User: I want to learn what makes a nanobody better against one particular kinase. What is the target, and where does the binder sit? Numbering runs sequentially along each chain.
Target sequence: MKPAGKPYDLCRPGTLPYTSPEQLAGNRCYGPAVDMWALGCIMGELLTGAPLFGGDMTEKELLADLTANLCDQLKELLYDVLPELSPAAREVLSGLLAFDPEKRMTAVEALEHRWFADEPKKAEFPGFA
Starting nanobody: QVKLEESGGGLVQAGGSLRLSCAASGRTRLIRSMGWFRQTPGKERELVAAISWVFGTTHYADSVKGRFTISRDNAKSTVYLQMNSLKPEDTAVYYCAAELRFNPEDYWGPGTQVTVSS

Expert: The target is an [RNA-polymerase]-subunit kinase from Oryza, possibly just one domain of it. The site combines helix residues (T48, E61, A64, D65, N69, Q73, E76, L77, D80, V81) with loop residues (G49 to L52, G55 to T58). It is rich in acid, with a greasy patch around L52, L77 and V81. No laboratory data stand behind what follows: structures are modelled, and each effect is called from a structure prediction model's own confidence in the interface.

User: What does the starting binder do there?

Expert: In the model, CDR1 residues R27 and R29 form salt bridges with the target's D80, L30 packs on E76, and R32 hydrogen-bonds to the backbone of L52. In CDR2, F55 packs on E61, A64 and D65, T57 hydrogen-bonds to E61, and H59 hydrogen-bonds to D56. In CDR3, R101 pairs with D65 and packs on Q73, F102 fills the patch formed by L52, Q73, L77 and V81, and P104 rests on G49 and A50. This is the first template.

User: Take R to Y at position 32 with T to M at position 57. Is the interaction with the target likely to be reinforced?

Expert: No, it is likely undermined, and badly; the template stays. R32 had held the backbone of the target's L52, and T57 had held E61. With both swaps the model finds no placement it trusts, so no new contacts can be read. One plausible factor is that methionine cannot replace threonine's hydrogen bond to E61, but the swaps are not separated.

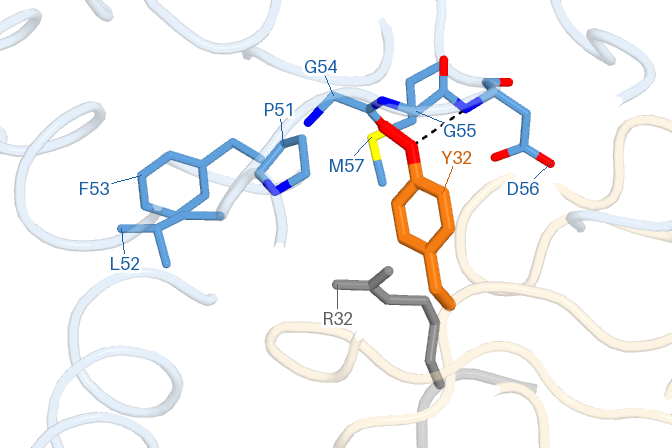
Close-up of R to Y at position 32, old side chain gray and new one orange, near target residues L52 and D56 in blue. Here and below, any dashes link polar atoms that lie close in one sampled model; the text goes by what most predictions agree on, which may be fewer bonds.

User: From the same template, F to Y at position 55 and F to L at position 102. If that candidate were made, would it lose grip on the target?

Expert: Yes, its grip is predicted to loosen greatly, and the template is kept. F55 packed on the target's E61, A64 and D65, while F102 covered L52, Q73, L77 and V81. The new binding mode is unresolved. Leucine is greasy but lacks phenylalanine's flat ring, which may matter in the CDR3 patch; the pairing leaves that open.

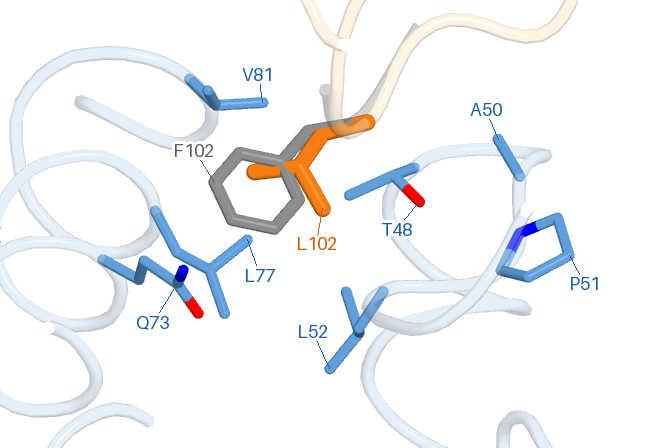
Close-up of F to L at position 102, with target residues L52, Q73, L77 and V81.

User: When you have a moment, I would like to know how R to D at position 27, with F to Y at position 55, compares with the template in affinity.

Expert: It is predicted to fall far short of the template, which carries on unchanged. R27 had a salt bridge with the target's D80, and F55 packed on E61, A64 and D65. Aspartate puts a negative charge where a positive one met an acid, so repulsion is a likely contributor. The modelled pose is too uncertain to show what Y55 does.

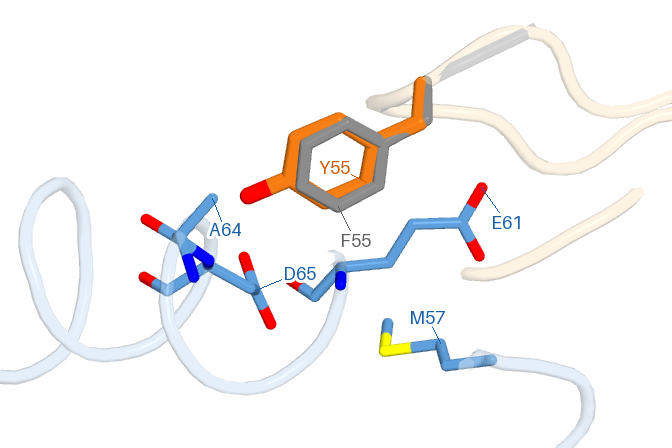
Close-up of F to Y at position 55, laid onto the earlier design's pose, with target residues E61, A64 and D65.

User: Now R to I at position 29 and F to Y at position 102. Should this candidate be considered a downgrade?

Expert: Yes, a large predicted downgrade, so the template remains. R29 paired with the target's D80, and F102 packed on L52, Q73, L77 and V81. Isoleucine has no charge to offer D80, and tyrosine brings a polar hydroxyl to a largely greasy patch. Either could hurt, but without a dependable pose the blame cannot be divided.

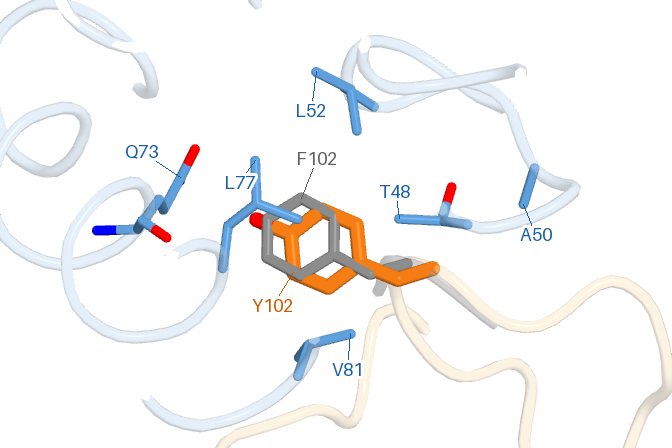
Close-up of F to Y at position 102, laid onto the earlier design's pose, with target residues L52, L77 and V81.

User: Next, A to F at position 50 in CDR2 and E to R at position 99 in CDR3. Estimate whether the pair improves, impairs or maintains binding.

Expert: It likely improves binding, by a clear margin, and both swaps enter the template. Neither original residue had a steady target contact. F50 now only grazes the target's D56, while R99 forms a salt bridge with it. Swapping a negative side chain for a positive one beside an acid probably helps. The pose also shifts: R32 moves from the backbone of L52 to a salt bridge with D56, H59 loses its bond to D56, R27 gains one to the backbone of D80, and R29 packs on E76.

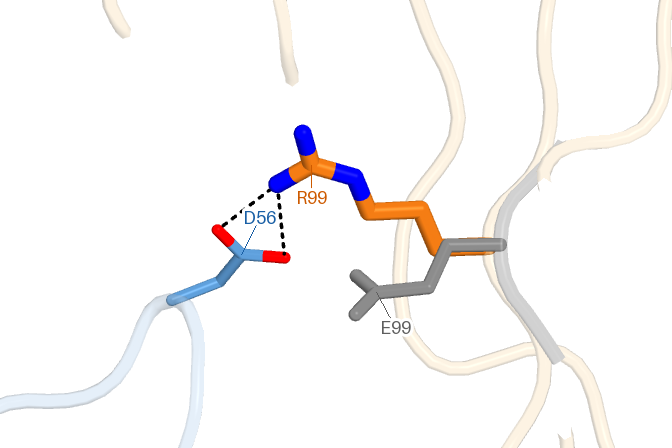
Close-up of E to R at position 99, with target residue D56.

User: On this updated template, R to F at position 27 and T to I at position 57. If these were the only differences, would binding remain the same?

Expert: No, it would be expected to decrease sharply, so neither swap is kept. R27 held the target's D80 by charge, packing and a backbone hydrogen bond, and T57 hydrogen-bonded to E61. Neither replacement can form those polar links, which may be why the model loses confidence in the pose. Their separate shares are unknown.

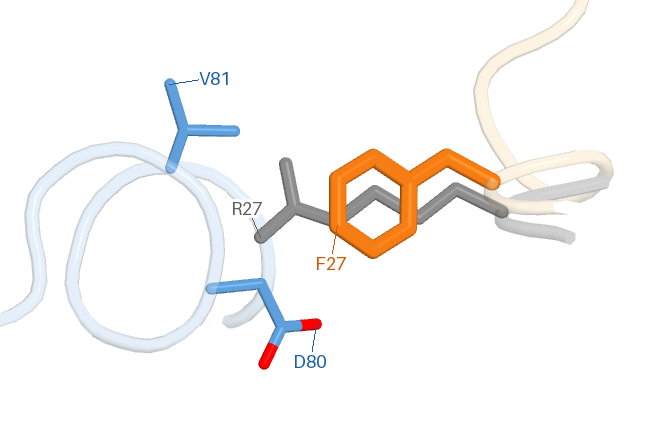
Close-up of R to F at position 27, with target residues D80 and V81.

User: What about R to G at position 32 and R to D at position 101? Is the interaction likely to be reinforced?

Expert: No, it is likely undermined, again severely, and the template holds. R32 was paired with the target's D56, and R101 with D65 while also touching Q73. Together the swaps remove two positive charges and add a negative one on an acidic surface, a probable cause of trouble. No reliable arrangement emerges to show more.

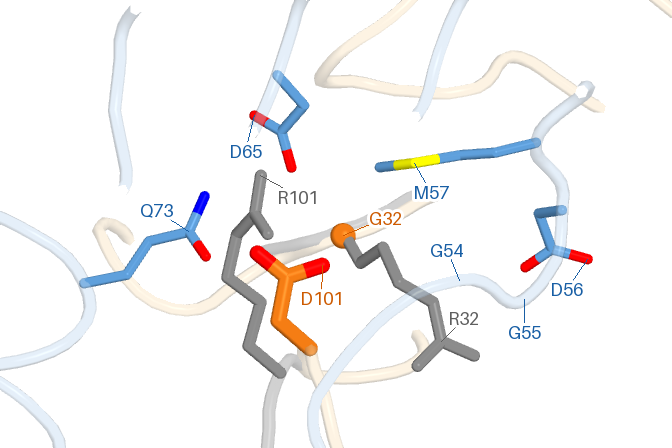
Close-up of R to G at position 32 and R to D at position 101, laid onto the earlier design's pose, with target residues D56, D65 and Q73.

User: Then R to S at position 29 and V to T at position 54 in CDR2. Would this candidate lose grip on the target?

Expert: No, its predicted grip stays about the same, and the template is left alone. R29 had salt bridges with the target's E76 and D80; S29 keeps only a hydrogen bond to E76. Position 54 lightly brushes D65 before and after. That remaining polar link may soften the loss of charge.

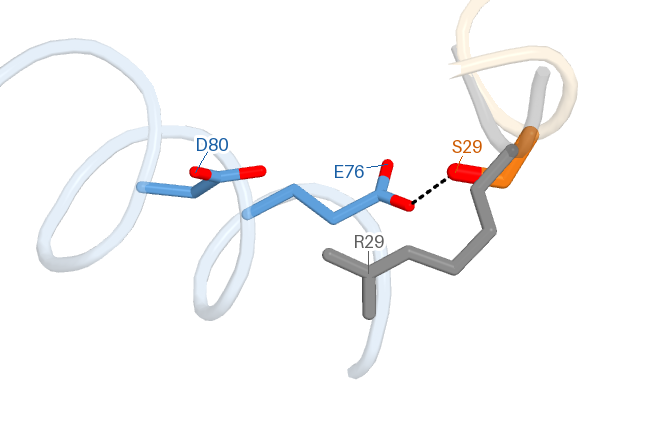
Close-up of R to S at position 29, with target residues E76 and D80.

User: When convenient, how does R to K at position 29, with F to I at position 102, compare with the template in affinity?

Expert: It is predicted to fall far short, and the template stands. R29 bridged the target's E76 and D80, and F102 packed on L52, Q73, L77 and V81. Lysine keeps the positive charge, so the loss of the aromatic ring at 102 is the likelier suspect. The pose is too doubtful to confirm it.

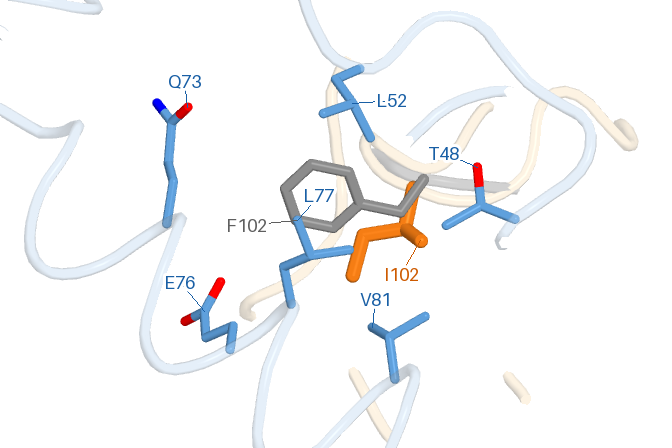
Close-up of F to I at position 102, laid onto the earlier design's pose, with target residues L52, Q73, L77 and V81.

User: Consider S to N at position 52, again with V to T at position 54. Is this candidate a downgrade?

Expert: No, a clear predicted upgrade, and both swaps join the template. S52 merely skimmed the target's D56, whereas N52 hydrogen-bonds to its backbone; that new link may help. T54 still touches D65 only lightly. Elsewhere R101 trades its salt bridge with D65 for one with E76, and R29 keeps E76 but loses D80.

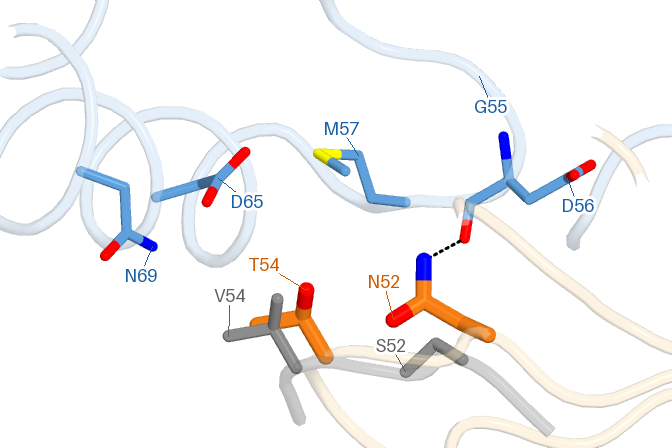
Close-up of S to N at position 52 and V to T at position 54, with target residues D56, D65 and N69.

User: With those in place, R to V at position 29 and F to Y at position 50. Does the pair improve, impair or maintain binding?

Expert: It likely impairs binding, plainly though not drastically, so the template is unchanged. R29's salt bridge with the target's E76 shrinks to a faint touch from V29, while Y50 packs on D56 just as F50 did. The lost charge pairing is the likelier reason, since valine, unlike serine, has no polar group to offer E76.

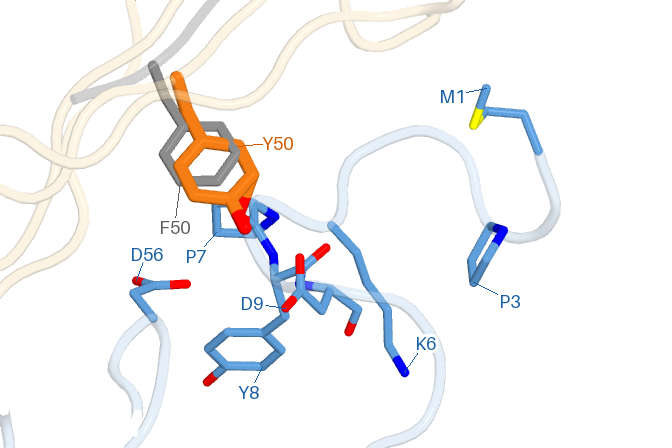
Close-up of F to Y at position 50, with target residues including Y8 and D56.

User: F to S at position 55 and T to I at position 57: would binding remain the same?

Expert: No, it would be expected to decrease, by a plain margin, and the template stays. F55 packed on the target's M57, E61, A64 and D65, but S55 has no steady contact. I57 packs on E61 without T57's hydrogen bond. Serine is probably too small to cover that surface, though both swaps may contribute. R101 also moves from E76 back to D65, and R29 regains D80.

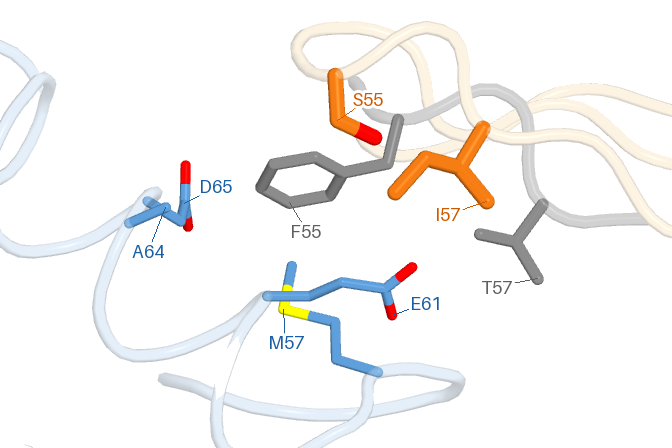
Close-up of F to S at position 55 and T to I at position 57, with target residues M57, E61, A64 and D65.

User: Next come L to R at position 30 and F to L at position 55. Is the interaction likely to be reinforced?

Expert: Yes, likely reinforced, by a clear margin, and the template takes both. L30 only packed on the target's E76; R30 packs there and adds a salt bridge, a natural match of charges. L55 still covers E61, A64 and D65, without M57. In a shifted pose, H59 gains a hydrogen bond to E61 and F102 reaches E76, while R27 loses its bond to D80's backbone and P104 its packing on G49.

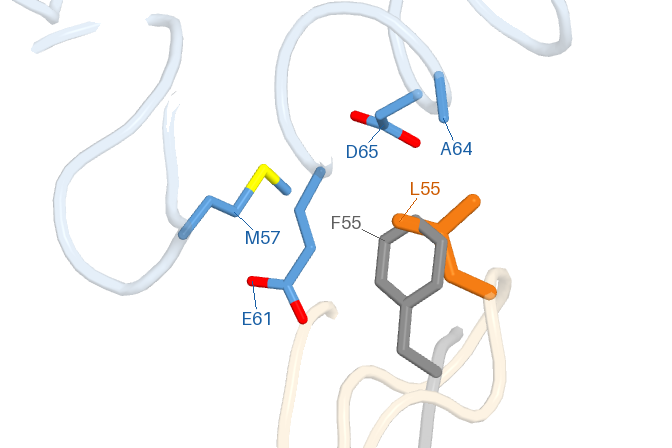
Close-up of F to L at position 55, with target residues M57, E61, A64 and D65.

User: On the new template, R to H at position 101 and F to L at position 102. Would this candidate lose its grip?

Expert: Yes, its grip is predicted to loosen greatly, so the template is retained. R101 paired with the target's E76 and packed on Q73; F102 covered L52, Q73, E76, L77 and V81. Histidine is a less dependable positive charge and leucine has no ring, so either swap might weaken CDR3. The model offers no trustworthy pose to separate them.

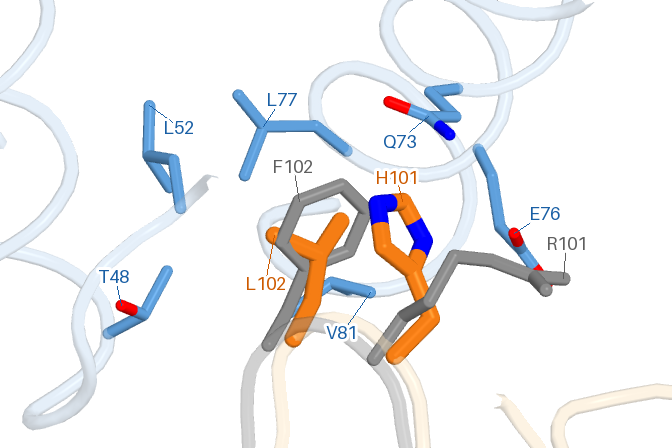
Close-up of R to H at position 101 and F to L at position 102, with target residues L52, Q73, E76 and L77.

User: How does N to F at position 52, with A to L at position 97 in CDR3, compare with the template in affinity?

Expert: It is predicted to outperform the template clearly, and both swaps are adopted. N52 had come to graze only the target's M57; F52 packs on D56, M57 and E61, and that broader contact may help. L97 loses A97's packing on the target's Y8. Meanwhile R30 adds a salt bridge with D80, R99 pairs with D56 again, and S33 gives up a hydrogen bond to D56.

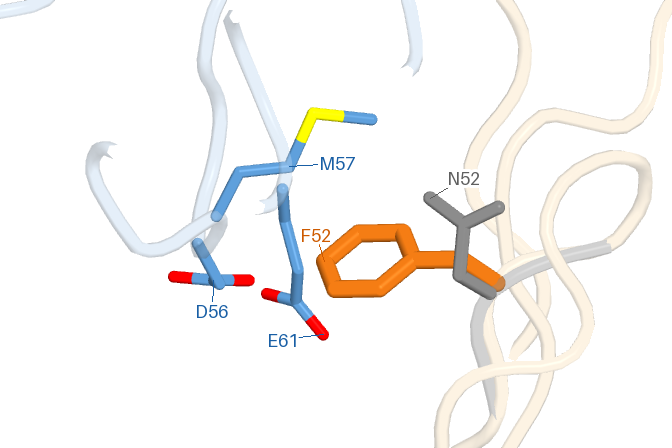
Close-up of N to F at position 52, with target residues D56, M57 and E61.

User: Now T to N at position 57 and H to N at position 59, both in CDR2. A downgrade?

Expert: Yes, a large predicted downgrade, and the template is kept. N57 retains T57's hydrogen bond and packing on the target's E61. N59 loses both of the contacts H59 made with E61, and L55 drops D65. Losing histidine's larger ring is therefore the likelier cause, though the swaps were not tested apart.

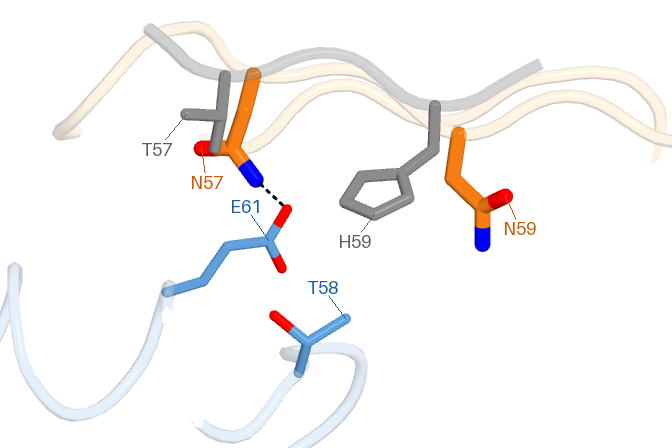
Close-up of T to N at position 57 and H to N at position 59, with target residues T58 and E61.

User: And R to P at position 27 with L to F at position 55? Estimate the effect.

Expert: It likely impairs binding severely, so the template is not replaced. R27's salt bridge with the target's D80 disappears, as proline has no charge. F55 packs on A64 and D65 but not E61, H59 loses E61, and R30 loses D80. R29 picks up D80 and R32 the backbone of G54, evidently without making up the difference. The two swaps remain entangled.

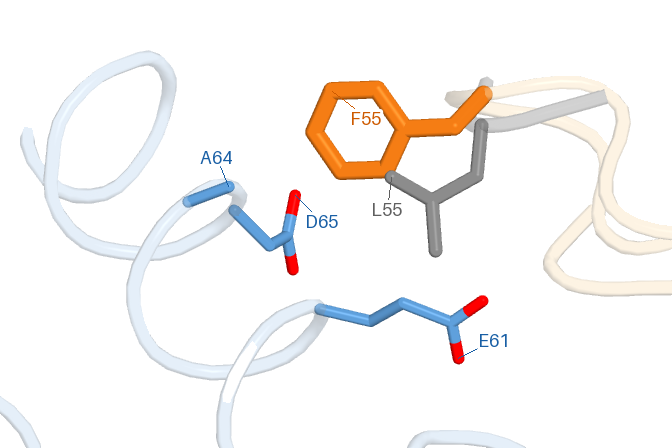
Close-up of L to F at position 55, with the old binder laid onto the new pose, near target residues E61, A64 and D65.

User: Which design is best overall, then?

Expert: The current template, carrying R30, F50, F52, T54, L55, L97 and R99. It is predicted to be far better than the starting binder, with a confidently modelled interface, though whether it really binds is unknown.
Final nanobody: QVKLEESGGGLVQAGGSLRLSCAASGRTRRIRSMGWFRQTPGKERELVAFIFWTLGTTHYADSVKGRFTISRDNAKSTVYLQMNSLKPEDTAVYYCLARLRFNPEDYWGPGTQVTVSS

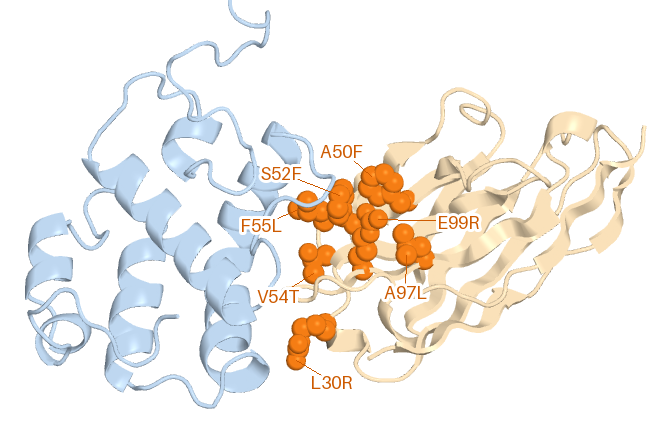
The whole final complex, target pale blue and binder pale orange, with side chains that differ from the start as orange spheres.

User: What does this target want from a binder?

Expert: The predictions favor positive charge facing its acids. In the final model R27 meets D80, R30 meets E76 and D80, R99 meets D56, and R101 meets E76. Every replacement tried at 27 or 101 came with a large predicted loss, though always alongside another swap. Position 29 is more forgiving: serine held level, while valine came with a loss.

They also favor phenylalanine at 102, over L52, L77 and V81. Leucine, isoleucine and tyrosine there all accompanied large losses, never in isolation. In CDR2, F50 and F52 pack around D56, and position 55 wants a greasy side chain over E61, A64 and D65. Leucine serves in the final design and phenylalanine served earlier; serine left that surface bare.

Keep T57 and H59 on E61: swaps at 57 never came with a gain, and asparagine at 59 lost its contacts. Above all, avoid placing acids against this acidic surface, or trading its charged and aromatic anchors for small or merely greasy side chains.